# A helical minibinder on the surface of GreA

The binder covers a helical surface of the transcription elongation factor GreA from Candidatus Roizmanbacteria, where exposed leucine and isoleucine side chains lie among charged and polar ones. It is an 85-residue minibinder that faces this surface with its first two helices. All structures and binding outcomes described here come from computation rather than measurement.

Target sequence: MNNKVQLTKTGFEKLQSDLNSLKKTGLPEAINRLQKARSMGDLKENSEYSAAKENLAFVENRVAELEQMIQQAEVIDIANDNNTISLGKKFIAIINREEKTITIVGEYEADPVNGKYSVTSPIGKALLGKKVGDSVEINIPAGKITYEIVSLQ

Starting binder sequence: MDADEAERFFERFFRELLEAAQALQEEGRPEVSPFLIASARFLASDDPRQALEEYKRRLREFIAFLGRRHPREAARFRALLRELR

This is the structural model for those sequences.
Amino acid sequence: MNNKVQLTKTGFEKLQSDLNSLKKTGLPEAINRLQKARSMGDLKENSEYSAAKENLAFVENRVAELEQMIQQAEVIDIANDNNTISLGKKFIAIINREEKTITIVGEYEADPVNGKYSVTSPIGKALLGKKVGDSVEINIPAGKITYEIVSLQ
Amino acid sequence: MDADEAERFFERFFRELLEAAQALQEEGRPEVSPFLIASARFLASDDPRQALEEYKRRLREFIAFLGRRHPREAARFRALLRELR
Repeated sequence: MNNKVQLTKTGFEKLQSDLNSLKKTGLPEAINRLQKARSMGDLKENSEYSAAKENLAFVENRVAELEQMIQQAEVIDIANDNNTISLGKKFIAIINREEKTITIVGEYEADPVNGKYSVTSPIGKALLGKKVGDSVEINIPAGKITYEIVSLQ
Repeated sequence: MDADEAERFFERFFRELLEAAQALQEEGRPEVSPFLIASARFLASDDPRQALEEYKRRLREFIAFLGRRHPREAARFRALLRELR
């Protein structure tokens, strides 16, 4: 089983920033909300207390999740010049005779509907570092897909 | 310590506690999050006696941690701990 979380440097920094924000703002806000709910009394019939408890659980779980991802992170460093596909740069590829605009992004920034693929996905791994004119075959459950790199934006 | 005493402790000292924790975080000092989480779990507990003992344990650990670099804050939190029974 692969326990590593593969991230770009930017993705790793985003996780650290998100964790810091939760610790500095999210957690104190959850505590304050919980304290206010307790001061209203009648905890068993206090819906704000119940909601504050659920919010605390969410914040705690999110902190633990981010800490685990950061601890297990493997930062990927790909040589970057203006002639290759790099993190965050848009490029145009031909897939199935159609041009599509694609961006390779960090692991939790993926949005495949809008052409943003995770750097850790099979598509992202295969395309990162490729040049205009390269053809890349990627195996997916439906078969093979060939990406032909047309331009970098 | 009963539930009323624990609740008065948090109402009385919560603002001061949160301010001290935030000041330490702003200085880039080590993790106050375990202490804040213990405080939150105490507030969220339906069994305040058990939660209070875990809170006291975490507070003692945090005070010991502070005593090396922040003796004034450690003394302040130690005084607060003495008000618990």

Each step alters the parent, the best design so far, and is compared with it.

## The second helix and the flanks of the site

The first step makes A40→V and L43→I in the binder's second helix. A40 rests against target I31 and L56, while L43 lies across L34, Q35 and R38 and has backbone hydrogen bonds with R38 and Y49. The variant ranks lower and is set aside. It has no reliable binding arrangement to inspect. Both new side chains branch next to the backbone, which may crowd a close fit, but their effects cannot be separated.

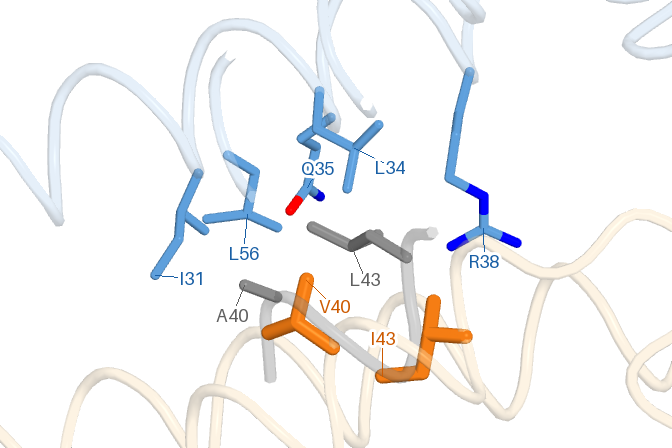
Binder L43→I and A40→V near target I31, L34, Q35, R38 and L56, with old side chains in gray, new ones in orange and target residues in blue. The close-ups each come from a single predicted structure, whose polar contacts are dashed; some don't hold up in repeat predictions, and the text doesn't count them.

Next comes E26→D in the first helix, where the glutamate has no consistent contact with the target. Predicted affinity increases, and this design becomes the parent. D26 gains a backbone hydrogen bond with target K24. The shorter residue may let this part of the helix settle closer while keeping a negative charge near the lysine.

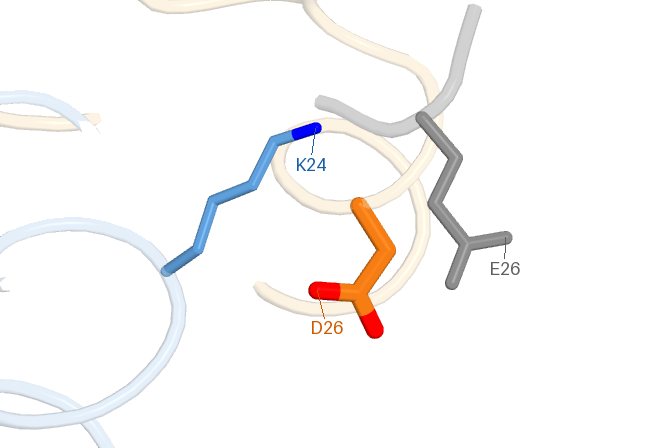
Binder E26→D beside target K24.

L43→V is then paired with A44→Q. L43 holds its starting contacts, and A44 meets target L34 and has a backbone hydrogen bond with Y49. The pair ranks far worse and is dropped. No convincing complex is predicted. Valine may fall short of the surface that leucine covers, or glutamine may be too long for the alanine's space.

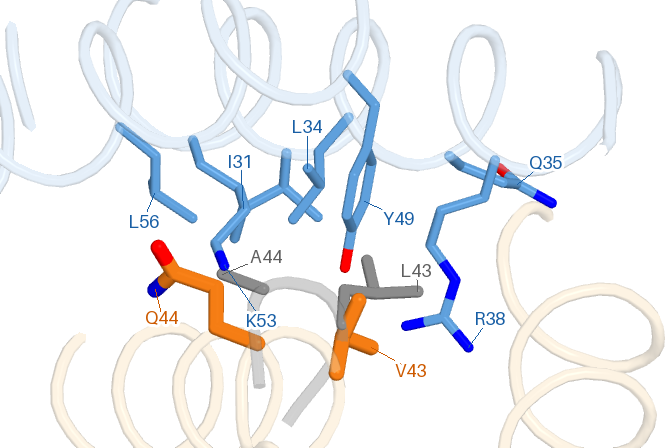
Binder L43→V and A44→Q among target I31, L34, Q35, R38, Y49, K53 and L56.

The following step combines F10→Y and G28→E. F10, in the first helix, leans on target R38, whereas G28 sits in a loop with no steady target contact. The design is predicted to bind much worse, so the parent stays. Its placement on the target is uncertain. The added hydroxyl could be responsible, as could the loss of a glycine that helps the loop turn.

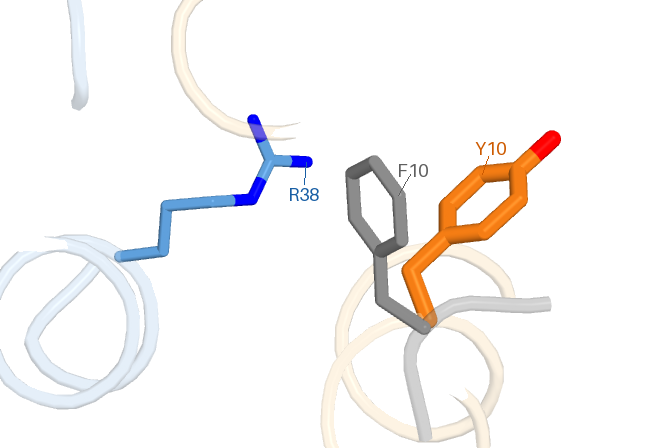
Binder F10→Y near target R38.

R15→Q and I37→F alter one residue in each helix. R15 only grazes target Q35, and I37 at this stage makes little contact with L27 and E60. The design ranks higher, and both replacements are carried forward. F37 lies against L27, E60 and V63, while Q15 just reaches N32. The first helix also trades several contacts, and binder D26 gains a salt bridge with target K24. The ring plausibly fills space that isoleucine leaves open, though Q15 may contribute.

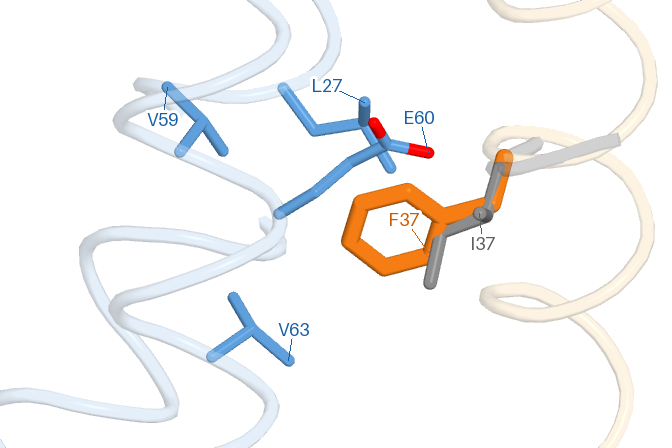
Binder I37→F among target L27, V59, E60 and V63.

## Around target I31, Q35 and R38

E7→L and L43→H change two binder residues that meet target R38. E7 forms a salt bridge with it, and L43 also covers L34 and Q35. This combination is computed to be strongly unfavorable and is discarded. The binder no longer has a dependable position. A polar ring may be a poor substitute for leucine against L34, but the simultaneous loss of the acid leaves the cause open.

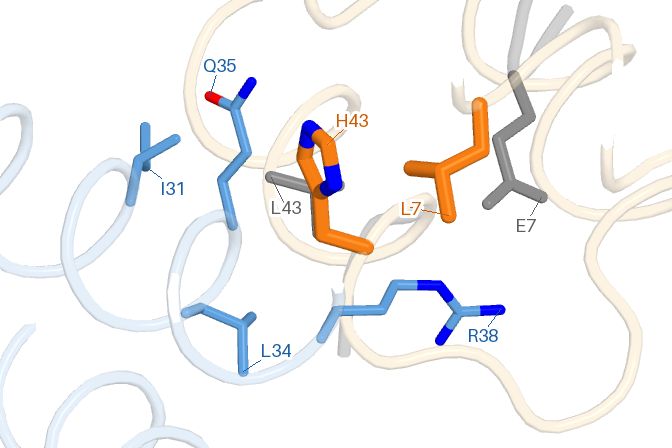
Binder L43→H and E7→L near target I31, L34, Q35 and R38.

In the next step, F14→H accompanies A40→G. F14 contacts target I31, N32 and Q35, and A40 contacts I31 and L56. Predicted affinity decreases, and neither replacement is kept. H14 retains only Q35, G40 scarcely reaches the surface, and the salt bridge from binder R41 to target E60 is among the other losses. Both replacements withdraw nonpolar surface from I31, a likely reason for the decline.

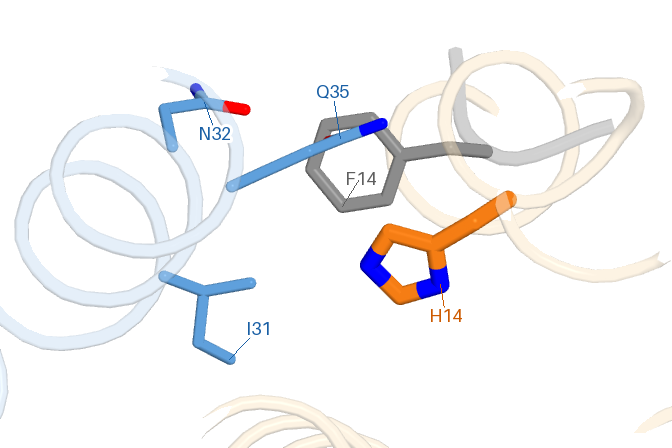
Binder F14→H beside target I31, N32 and Q35.

F14→L is then tried with Q25→M. F14 has the same neighbors as before, while Q25 rests on target K24 and hydrogen-bonds to the backbone of K23. The result ranks better and takes over as parent. L14 keeps I31 and Q35, and M25 lies along K23 and K24. Binder L18 shifts from P28 to I31, and E11 gains a backbone hydrogen bond with Q35. Leucine may let the helix seat better, and methionine suits the hydrocarbon stems of lysines, but neither is tested alone.

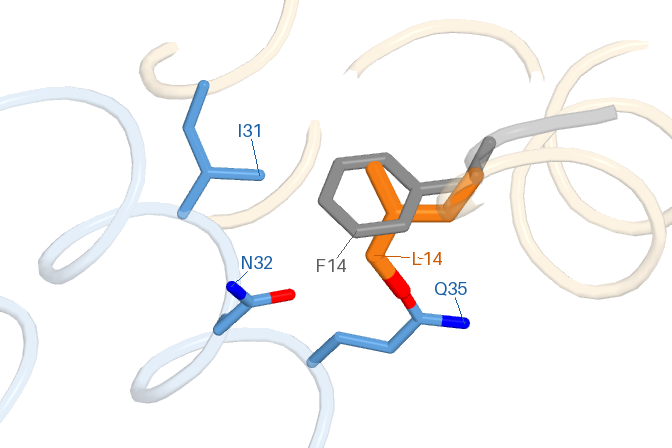
Binder F14→L beside target I31, N32 and Q35.

## The side facing target L27 and E60

F37→H replaces only the binder ring that spans target L27, E60 and V63. It is predicted to bind worse, and phenylalanine stays. H37 hydrogen-bonds to E60 but gives up L27 and V63, and the R41 salt bridge disappears. Despite some new contacts elsewhere, an exposed hydrogen bond apparently does not repay the lost nonpolar burial.

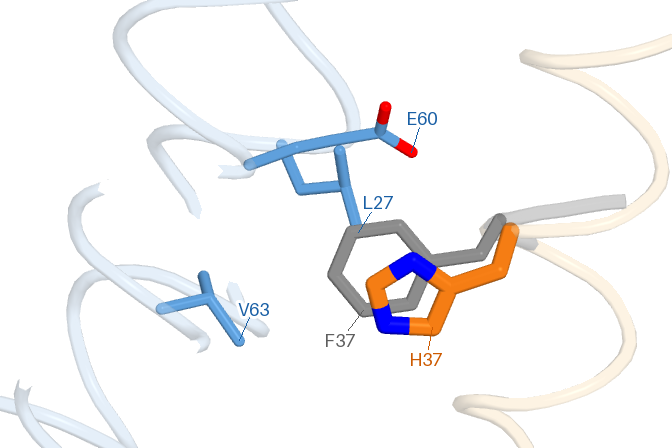
Binder F37→H among target L27, E60 and V63.

One helical turn along, R41→I removes the binder's salt bridge to target E60. The design ranks much lower and is not retained. No trustworthy arrangement emerges. A branched hydrocarbon is probably a poor neighbor for this carboxylate, although the step cannot distinguish the cost of adding isoleucine from that of removing arginine.

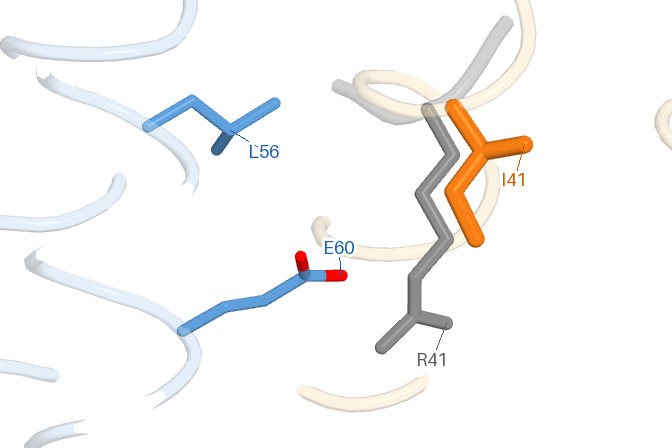
Binder R41→I near target L56 and E60.

L36→Y and F37→Y put tyrosines side by side. L36 contacts target L27 and I31, and F37 contacts L27, E60 and V63. Predicted affinity falls sharply, leaving the parent in place. The complex is too uncertain to show new contacts. Extra bulk at 36 or a poorly accommodated hydroxyl at either position could explain it.

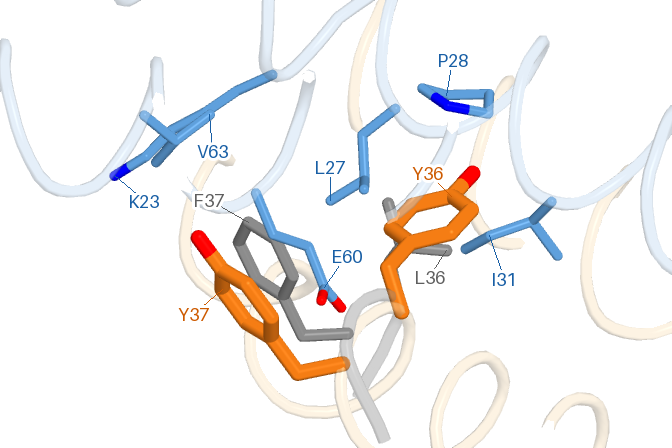
Binder L36→Y and F37→Y among target K23, L27, P28, I31, E60 and V63.

## The first helix along target Q35

F10→Y returns on its own, in a parent where F10 merely brushes target Q35. It ranks worse and is left behind. Y10 presses against Q35 and hydrogen-bonds to its backbone, but binder E11 loses its bond with Q35 and L14 loses contact with I31. The longer side chain seems to gain its contact at its neighbors' expense.

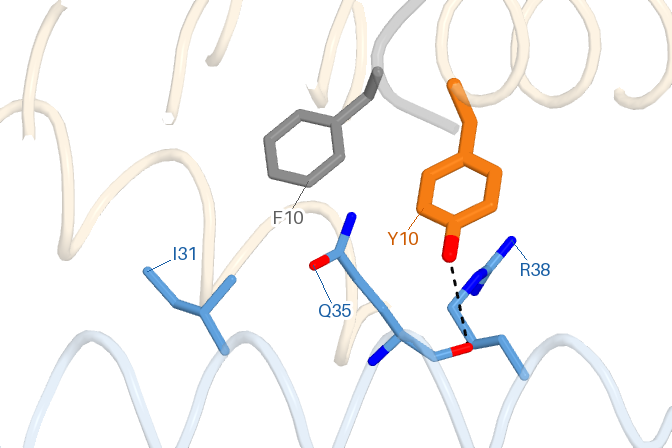
Binder F10→Y near target I31, Q35 and R38.

L14→V and L43→V shorten a leucine in each helix. L14 meets target I31 and Q35, while L43 here covers I31, L34, Q35 and R38, with backbone hydrogen bonds to R38 and Y49. The pair is computed to be highly unfavorable and is rejected. The binder finds no well-defined placement. Valine has less reach and a lower helix propensity than leucine, which could matter at either site.

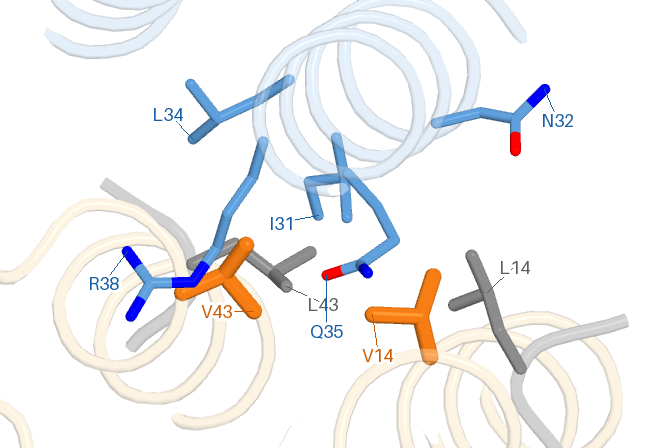
Binder L43→V and L14→V among target I31, N32, L34, Q35 and R38.

F10→Y is next joined by E11→R. F10 lightly contacts target Q35, and E11 has a backbone hydrogen bond with that residue. This variant ranks lower, so the parent is unchanged. Y10 now rests on R38, R11 only skims S39, and binder L14 again loses I31. That recurring loss suggests that tyrosine displaces the helix, and it leaves the arginine's own effect unclear.

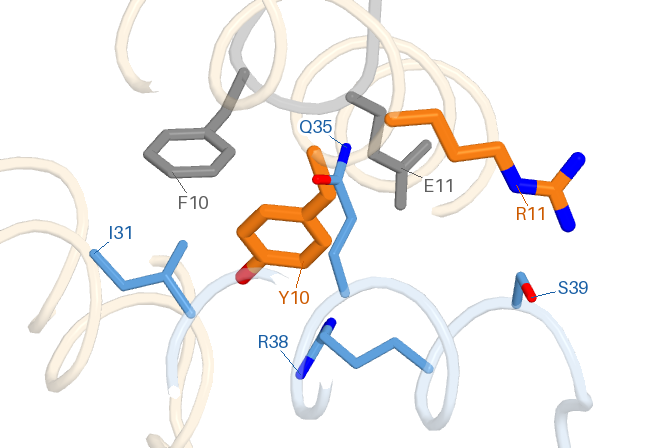
Binder F10→Y and E11→R near target I31, Q35, R38 and S39.

## The two ends and the middle of the interface

M25→F and L36→F introduce two aromatic rings. M25 lies along target K23 and K24, and L36 against L27 and I31. The design is predicted to bind far worse and goes no further. F25 keeps both lysines, and F36 keeps its neighbors and adds P28, so the contacts do not explain the result. Strain from the rigid rings is one possibility.

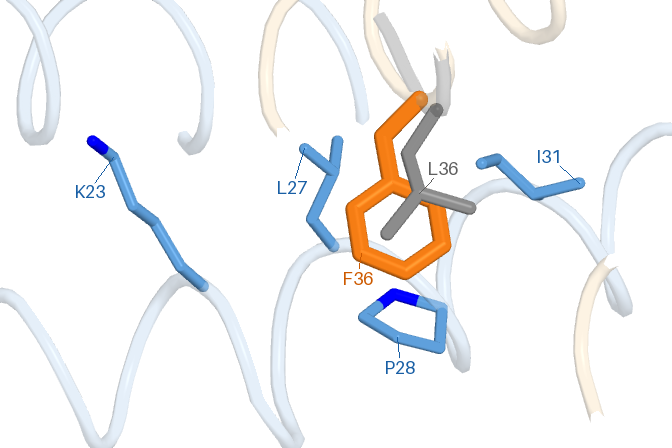
Binder L36→F among target K23, L27, P28 and I31.

E7→R and S33→T act at opposite ends of the site. E7 forms a salt bridge with target R38, and S33 touches K23. Together they are computed to be favorable, and both enter the parent. T33 still meets K23, and R7 lies against R38 despite their like charges. Binder E11 now forms the salt bridge with R38, and Q15 hydrogen-bonds to Q35. This exchange of partners may improve the polar network, though threonine's extra methyl could also account for the gain.

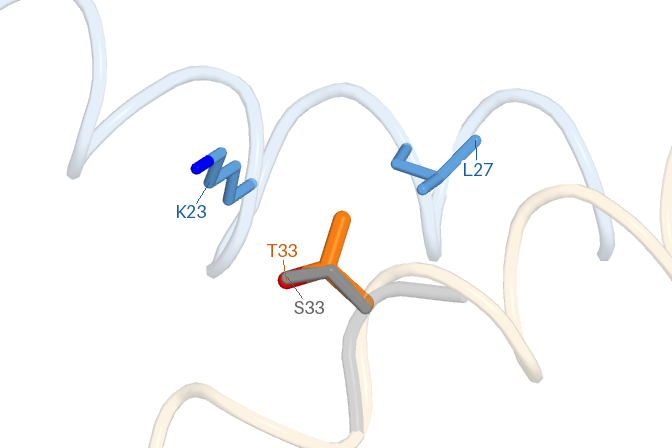
Binder S33→T near target K23 and L27.

L14→I is combined with R41→N. L14 contacts target I31 and Q35, and R41 pairs with E60. The variant ranks about the same, and the parent is retained. I14 keeps the same neighbors, N41 only approaches L56 and E60, and binder L18 gains contact with P28. Unless the two replacements offset each other, the salt bridge appears dispensable when a polar residue takes arginine's place.

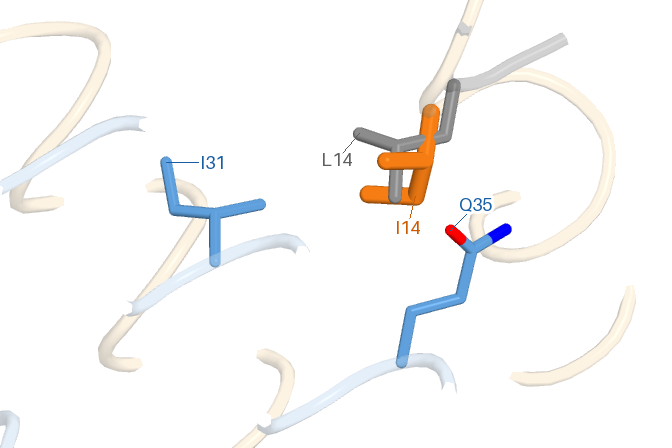
Binder L14→I beside target I31 and Q35.

## The whole interface

The best design overall carries E7→R, F14→L, R15→Q, Q25→M, E26→D, S33→T and I37→F. It ranks far higher than the starting binder, and its interface is predicted with confidence.

Final binder sequence: MDADEARRFFERFLQELLEAAQALMDEGRPEVTPFLFASARFLASDDPRQALEEYKRRLREFIAFLGRRHPREAARFRALLRELR

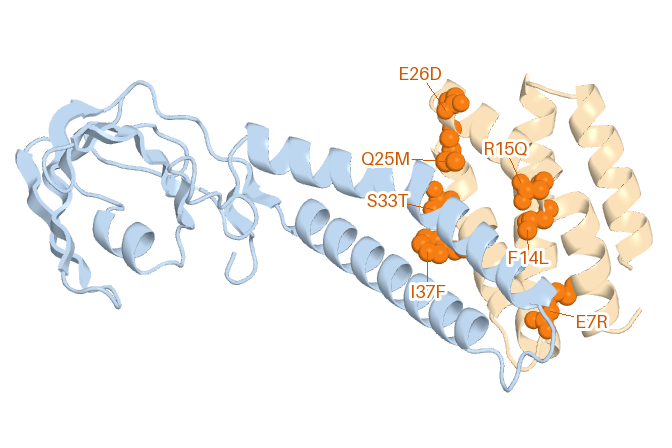
The final complex, with the target in pale blue, the binder in pale orange and side chains that differ from the start as orange spheres.

The predictions favor a closely fitted nonpolar center over target L27, I31, L34 and L56. Binder L14, L18, L36 and L43 supply aliphatic side chains, with isoleucine apparently tolerated at 14. Alanines at 40 and 44 suit the close approach of the second helix, and phenylalanine at 37 reaches across to V63. Every variant that changes L36, A40, L43 or A44 ranks lower, although each also carries a second replacement.

Around that center, the predictions favor polar and charged partners: binder E11 for target R38, Q15 for N32 and Q35, D26 for K24, D46 for K53, and arginine or perhaps asparagine at 41 for E60. M25 and T33 lie against the target's lysines. R7 is supported only in the company of E11 and T33, so it is no general argument for pairing like charges.

The clearest replacements to avoid are tyrosine at 10, histidine at 37 and isoleucine at 41, each computed to be unfavorable on its own. On this surface, the predictions do not favor a new hydrogen bond that comes at the cost of nonpolar contact.